# A nanobody against 6-carboxy-5,6,7,8-tetrahydropterin synthase

The target was the enzyme 6-carboxy-5,6,7,8-tetrahydropterin synthase. The site was a largely helical surface, bordered by loops, that mixed charged and hydrophobic side chains.

Target sequence: MFAVKIRESIMIAHSLPDPFFGPAQNMHGATYVVDVEFQSPGLTAQNVVLDIGEAKAVTQKVLANLNYKNLDEEPQFSGQLTTTEFLAKHIHDEIKMITADVFSGTINVCLGETHDAWASYQGS

Starting nanobody sequence: QLQLVESGGGLVQAGGSMRLSCAASRNIRFLEMGWHRQAPGKQRELVAKILFASITYADSVKGRFTISRDNTKNTVYLQMNSLKVEDTAVYYCAAYEPSTNTDYWGQGTQVTVSS

Co-folded model of the target and the binder:
């Protein structure tokens, strides 16, 4: 299994209005390290998983839609608890849609708020 | 710097077709390319945008307009079919560069649809 990994970071604000989350029910900020990993059992004719420049551009575009945003004000998340796992899946789904014509492998998205806690989503 | 130059605008009768082109001064492969338009007295609005497989259209043009790109020519196209008088506007080519979070704009090309 070959892989290309892109690492970026975002800073967001949100609240998780459910008693389950205790203090996180109130508006707060979070900074995430975001790892997007593109995985394939084979390489292209150019011996790559995919073009790293393309992988970076898509990742940066998707994350720019979230970075420095109050997610409670984003209509696309209305009625949603924007947990780390939910955001990991959202980022995965956006990248997969954008790259559908240039990449057919597996995408894994991992978000970490600290070095010792992170959440991920891997589709298909 | 990125320079964008639109061409292909002009006068067309309602129901007609027109193709706009946008030539970029460098590689567009990693850019989100798009078309916006501004009618007299109105704010500039998105018409279409493209990044790899992701294509977005304004509701008012879906099914009538098609955005495409040719990476070998660093050119983006807007094919406009079934044109209506309300499509009359200045059409601007736009590029978004994710690595620098920067927008670039062309000078605009006039499209006039006569009834």
């Amino acid at each position: 299994m070959f892989a290309v990994k892109i690492r970026e970071s975002i800073m967001i604000a949100h609240s998780l209005p459910d008693p389950f989350f205790g203090p996180a029910q109130n508006m707060h900020g979070a900074t995430y390290v975001v790892d997007v990993e593109f995985q394939s059992p084979g390489l292209t004719a150019q011996n790559v998983v995919l073009d790293i420049g393309e992988a970076k551009a898509v990742t940066q575009k998707v994350l720019a839609n979230l970075n420095y945003k109050n997610l409670d004000e984003e209509p696309q998340f209305s009625g949603q608890l924007t947990t780390t796992e939910f955001l990991a899946k959202h980022i995965h789904d956006e990248i997969k849609m954008i790259t559908a014509d240039v990449f057919s492998g597996t995408i894994n998205v991992c978000l970490g708020e600290t070095h010792d806690a992170w959440a991920s989503y891997q589709g298909s | 710097q990125l320079q964008l130059v639109e061409s292909g605008g002009g006068l067309v009768q309602a129901g007609g077709s027109m193709r706009l082109s946008c030539a970029a001064s460098r590689n567009i492969r990693f850019l989100e390319m798009g078309w916006h338009r501004q009618a007299p007295g109105k704010q500039r609005e998105l018409v279409a945008k493209i990044l790899f497989a992701s294509i977005t259209y304004a509701d008012s043009v879906k099914g009538r307009f098609t955005i495409s790109r040719d990476n070998t020519k660093n050119t983006v196209y807007l094919q406009m079919n079934s044109l209506k008088v309300e499509d009359t506007a200045v059409y601007y080519c736009a590029a978004y560069e994710p690595s620098t979070n920067t927008d670039y704009w062309g000078q605009g090309t006039q499209v006039t649809v006569s009834s």

Every complex here was modeled, so structures and binding outcomes alike were predictions rather than measurements. Numbering is sequential along each chain and follows no antibody scheme. Each trial substituted residues in the parent, the best binder up to that point, and was compared with it.

## The three binding loops

Trial 1 made F30M in CDR1, where the phenylalanine had rested against target D51, G53 and E54. Predicted recognition of the target was far poorer than in the parent. No reliable pose emerged, so contacts could not explain the loss.

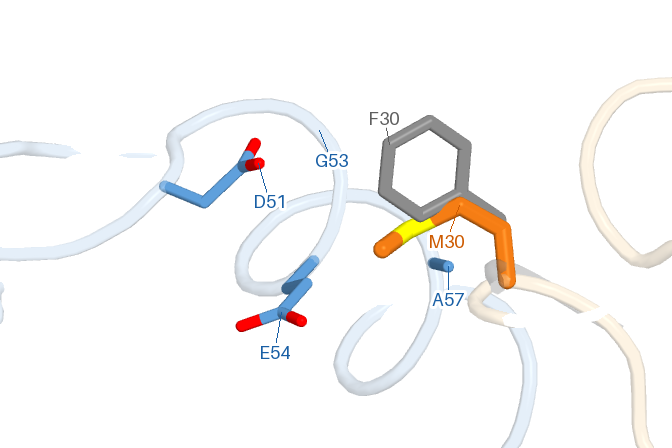
F30M beside target D51, G53, E54 and A57, with the old side chain gray, the new one orange and target residues blue. The close-ups each come from a single predicted structure, whose polar contacts are dashed; some don't hold up in repeat predictions, and the text doesn't count them.

Trial 2 made P98T in CDR3, replacing a proline that touched target Q60 and K61. With this substitution, predicted binding went down sharply. The binder could not be placed with confidence, perhaps because proline's ring had held the loop in shape.

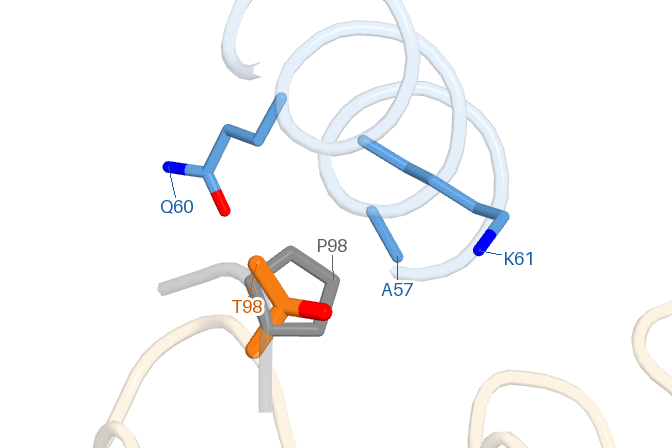
P98T near target A57, Q60 and K61.

Trial 3 combined L51W and S54F in CDR2. The leucine had contacted target K61 and I98, and the serine I98. The variant showed greatly reduced predicted binding. Its pose was uncertain; the added bulk may have crowded the interface, but neither substitution could be blamed alone.

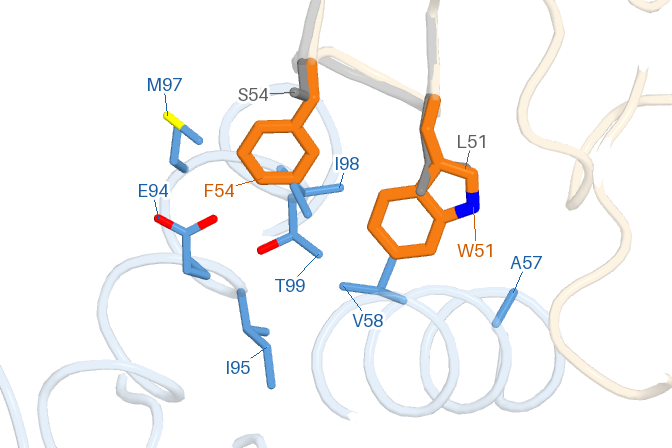
L51W and S54F laid onto the parent's pose, near target V58, M97 and I98.

Trial 4 made A53V. The alanine had lain against target D101 and formed a backbone-to-backbone hydrogen bond with target I98. According to the prediction, valine made the binder much worse at holding the target. No dependable complex resulted, possibly because a branched side chain could not fit where the backbones met.

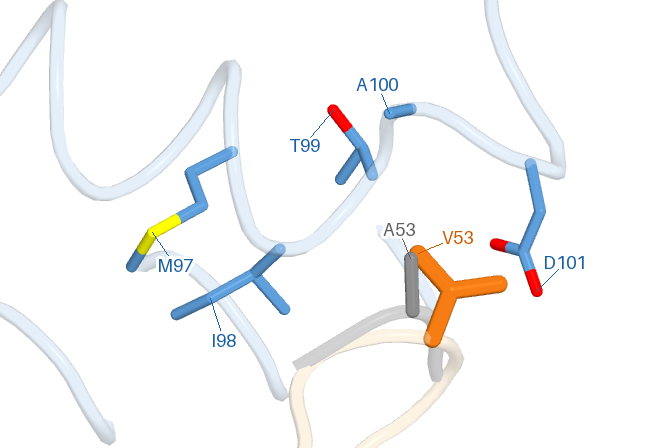
A53V laid onto the parent's pose, near target I98, A100 and D101.

## The aromatic side chains of CDR2 and CDR3

Trial 5 paired F52P with Y96L. The phenylalanine had covered target E54, V58 and I98, while the tyrosine leaned on target K61. In this variant, modeled recognition was far poorer. There was no convincing pose to inspect, though losing the rings plausibly removed useful packing.

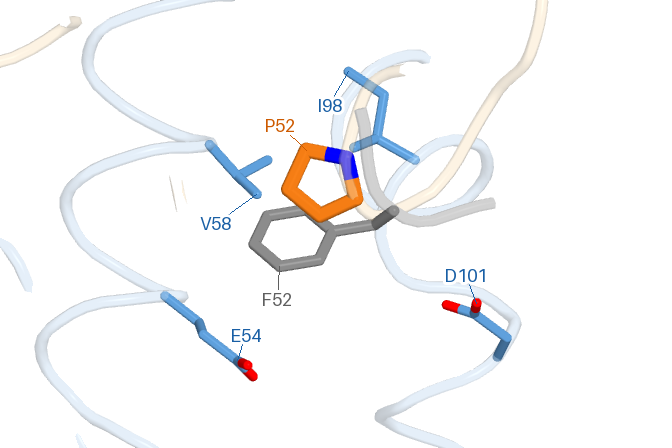
F52P laid onto the parent's pose, near target E54, V58 and I98.

Trial 6 replaced the same rings with charged residues, through F52K and Y96D. Predicted binding fell steeply. The placement was again unresolved. Although the new charges nominally complemented target E54 and K61, they apparently could not stand in for the aromatic surfaces.

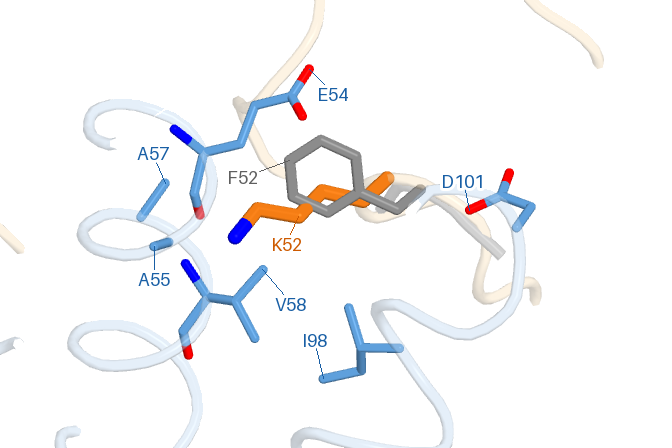
F52K laid onto the parent's pose, near target E54, V58 and I98.

## CDR1 and the acidic patch

Trial 7, still built on the starting design, made F30T, removing the ring from target D51, G53 and E54. The variant showed improved predicted binding and became the parent. Threonine touched target E54 and A57, suggesting that a compact, branched side chain fitted this helix better than a ring or a long, flexible methionine.

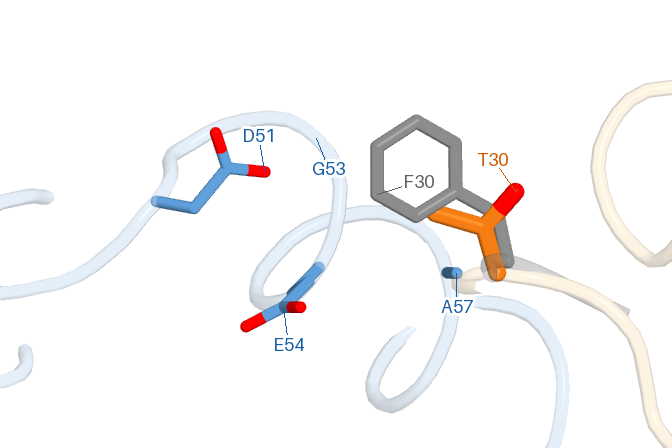
F30T beside target D51, G53, E54 and A57.

Trial 8 combined T30L with S54A. The threonine had met target E54 and A57, and the serine target I98. The pair was predicted to make the binder better at holding the target, and both were carried forward. Leucine kept threonine's contacts and added target G53, while alanine stayed on I98. Both removed a hydroxyl from a packing surface, which may have made burial easier, but their contributions were not separated.

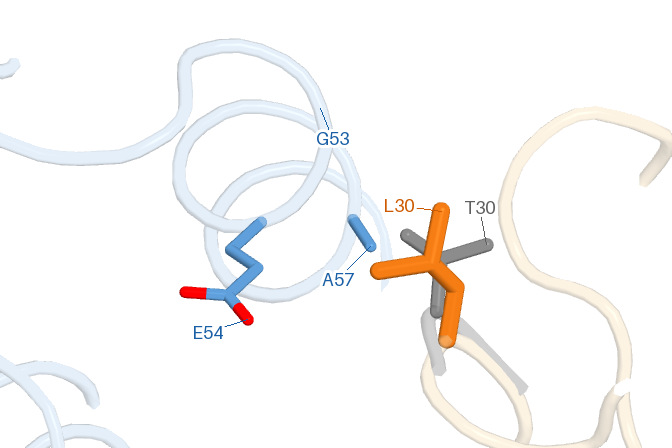
T30L against target G53, E54 and A57.

Trial 9 made R29K, replacing an arginine that formed salt bridges with target D51 and E54. Predicted recognition was about equal to that of the parent, which kept R29. Lysine made the same bridges, so positive charge seemed to matter more than the group carrying it.

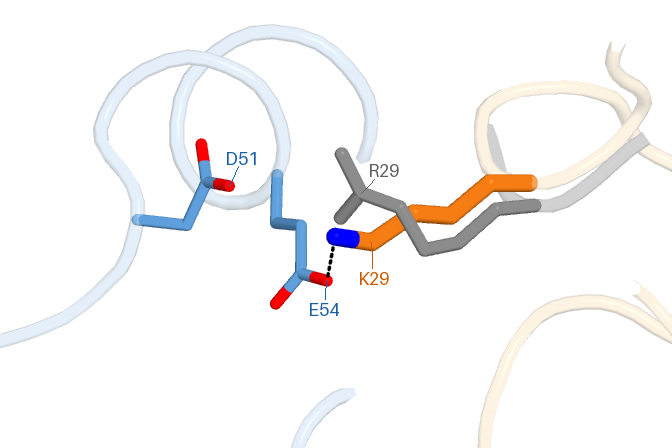
R29K facing target D51 and E54.

## The hydrophobic patch and its rim

Trial 10 made S99E in CDR3, where the serine only grazed target Q60. Predicted binding went down. The glutamate's backbone hydrogen-bonded to Q60, so the contacts did not account for the decline.

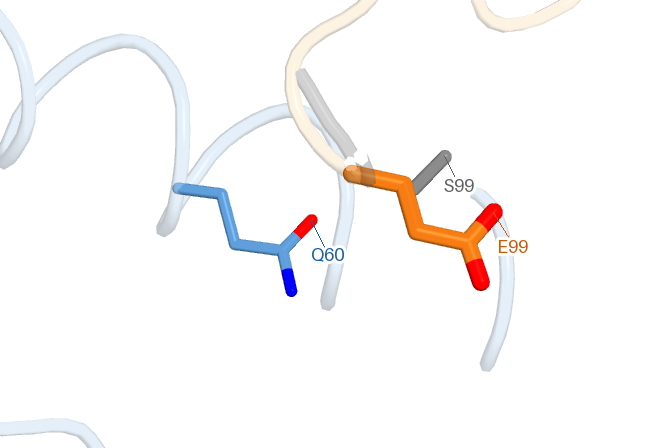
S99E beside target Q60.

Trial 11 made L51F, at the leucine lying against target K61 and I98. The variant showed improved binding in the model and became the parent. Phenylalanine retained those partners and reached target A57 and V58, while binder F52 gained contact with target V102. The ring probably filled this largely nonpolar surface more completely. Tryptophan in trial 3 may have been too large, though S54F clouded that comparison.

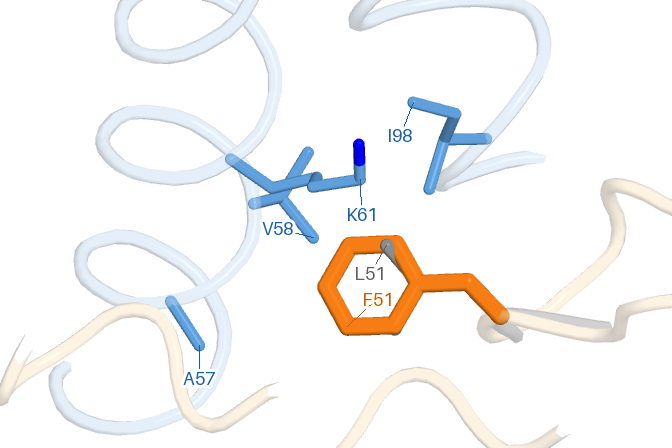
L51F among target A57, V58, K61 and I98.

Trial 12 made A54W, enlarging the binder alanine that touched target I98. According to the prediction, this made the binder worse at holding the target. Tryptophan reached target M97 as well as I98, but accommodating its bulk presumably cost more than the extra contact returned.

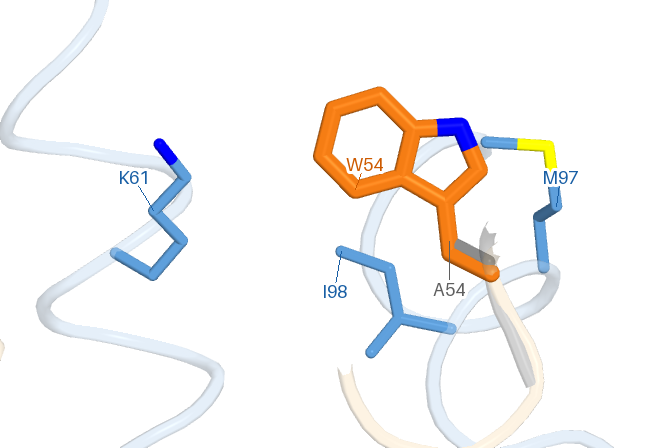
A54W near target K61, M97 and I98.

## The backbone contacts and the CDR3 proline

Trial 13 combined A53S and P98M. In this parent, the alanine bonded to the backbone of target I98 and touched A100 and D101, while the proline met target A57, Q60 and K61. Predicted recognition was far poorer. Serine added hydrogen bonds to I98 and D101, but methionine missed A57, and binder A54, Y96 and S99 lost contacts. The new bonds apparently could not offset a looser fit elsewhere.

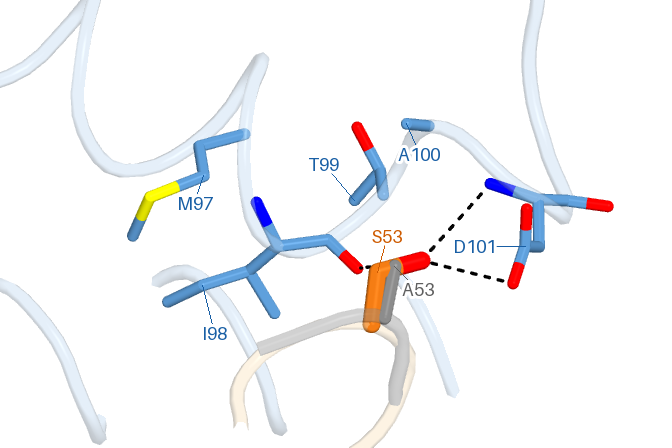
A53S near target I98, A100 and D101.

Trial 14 made P98H alone, removing the proline from target A57, Q60 and K61. Predicted binding dropped sharply. Histidine touched only K61, and binder L30, A54 and Y96 lost their respective contacts with target A57, I98 and K61. Losses across all three loops suggested that proline helped seat the whole binder.

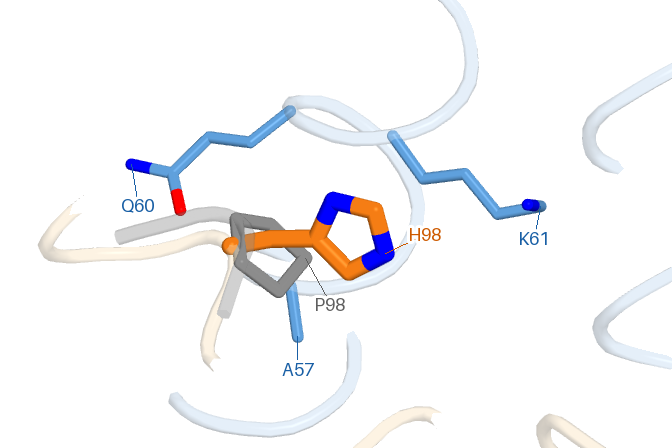
P98H near target A57, Q60 and K61.

Trial 15 paired A53F with S99N, at residues whose backbones had hydrogen-bonded to target I98 and Q60, respectively. The variant showed much weaker predicted binding. Asparagine preserved the bond to Q60, whereas phenylalanine touched only D101 and lost the bond to I98. That pointed toward crowding at binder position 53, without isolating it.

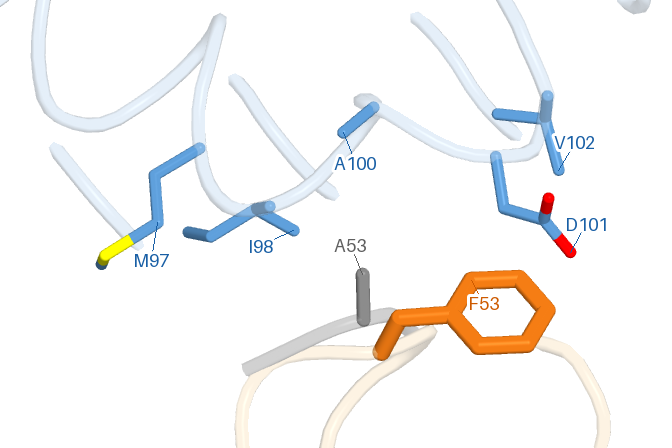
A53F near target I98, A100 and D101.

Trial 16 combined F52G and A53S. The ring had contacted target E54, V58, I98 and V102, next to the alanine's backbone bond with I98. The pair left the binder far worse at holding the target in the prediction. The pose shifted: serine hydrogen-bonded to target E94, and binder R29 left its salt bridges for target M97 and A100. Glycine made little contact, so the missing ring may have been an anchor.

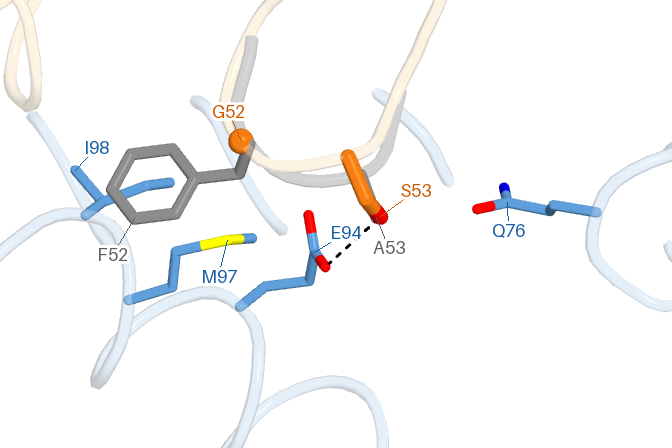
F52G and A53S near target E94, M97 and I98, with the parent laid onto the new pose.

## CDR1 and CDR2 along the helices

Trial 17 made L30N, where leucine had rested on target G53, E54 and A57. Modeled recognition was poorer than in the parent. Asparagine kept E54 and A57 but lost G53. Because the two side chains are similar in size, the polar amide was the likely drawback.

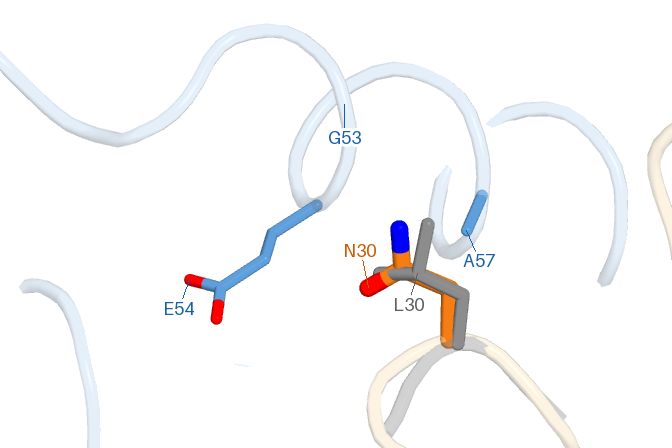
L30N against target G53, E54 and A57.

Trial 18 made R29Y, at the arginine bridging target D51 and E54. Predicted binding went down. Tyrosine touched and hydrogen-bonded to E54, but the salt bridges disappeared, as did the bond from binder S99 to target Q60. Together with the lysine result, this suggested that the acidic patch preferred a positive partner.

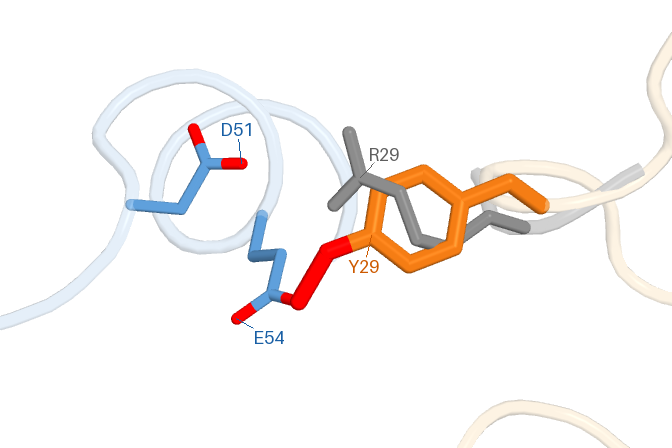
R29Y facing target D51 and E54.

Trial 19 combined F51L and A53N. The phenylalanine had spanned target A57, V58, K61 and I98, and the alanine had met target I98, A100 and D101. The variant showed greatly reduced predicted binding. No trustworthy pose was found. Leucine had been less favorable but tolerated in earlier parents, so asparagine probably caused the additional damage.

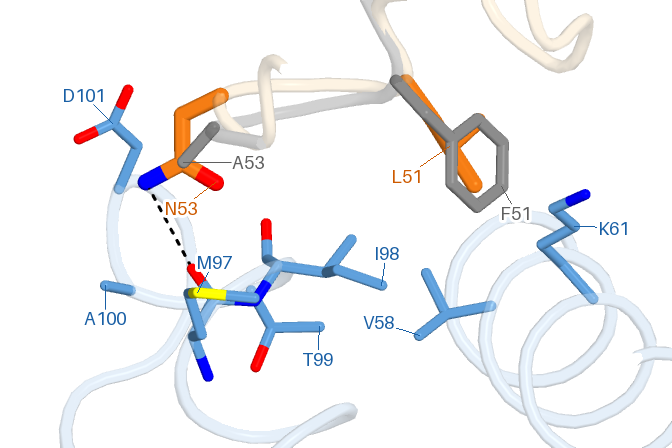
F51L and A53N near target V58, K61, I98 and D101.

## The whole interface

The best design came from trial 11. It differed from the start by F30L, L51F and S54A, and its predicted binding was far better.

Final sequence: QLQLVESGGGLVQAGGSMRLSCAASRNIRLLEMGWHRQAPGKQRELVAKIFFAAITYADSVKGRFTISRDNTKNTVYLQMNSLKVEDTAVYYCAAYEPSTNTDYWGQGTQVTVSS

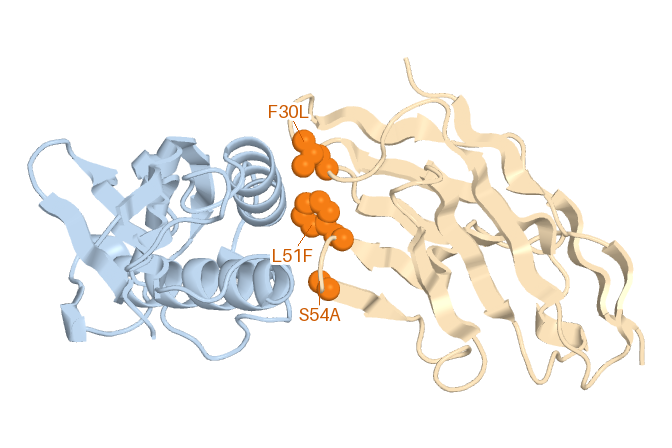
The final complex, with the target pale blue, the binder pale orange and side chains that differ from the start as orange spheres.

In the binder's CDR1, the predictions favored arginine or lysine at position 29, facing target D51 and E54, and a compact, branched, largely nonpolar residue such as leucine at 30. In CDR2, they favored phenylalanines at 51 and 52 over target V58 and I98, followed by alanines at 53, where the backbones met, and at 54. In CDR3, they favored proline at 98 and serine over glutamate at 99. Binder E32 and Y96 engaged target K61 through a salt bridge and packing, respectively, but neither was tested alone.

The predictions argued against removing the charge at binder position 29, placing methionine or asparagine at 30, enlarging 53 or 54, or replacing P98. Variants lacking F52 also fared badly, though always with a second substitution. Extra bulk was favored where it filled the hydrophobic patch, and new hydrogen bonds did not make up for lost packing.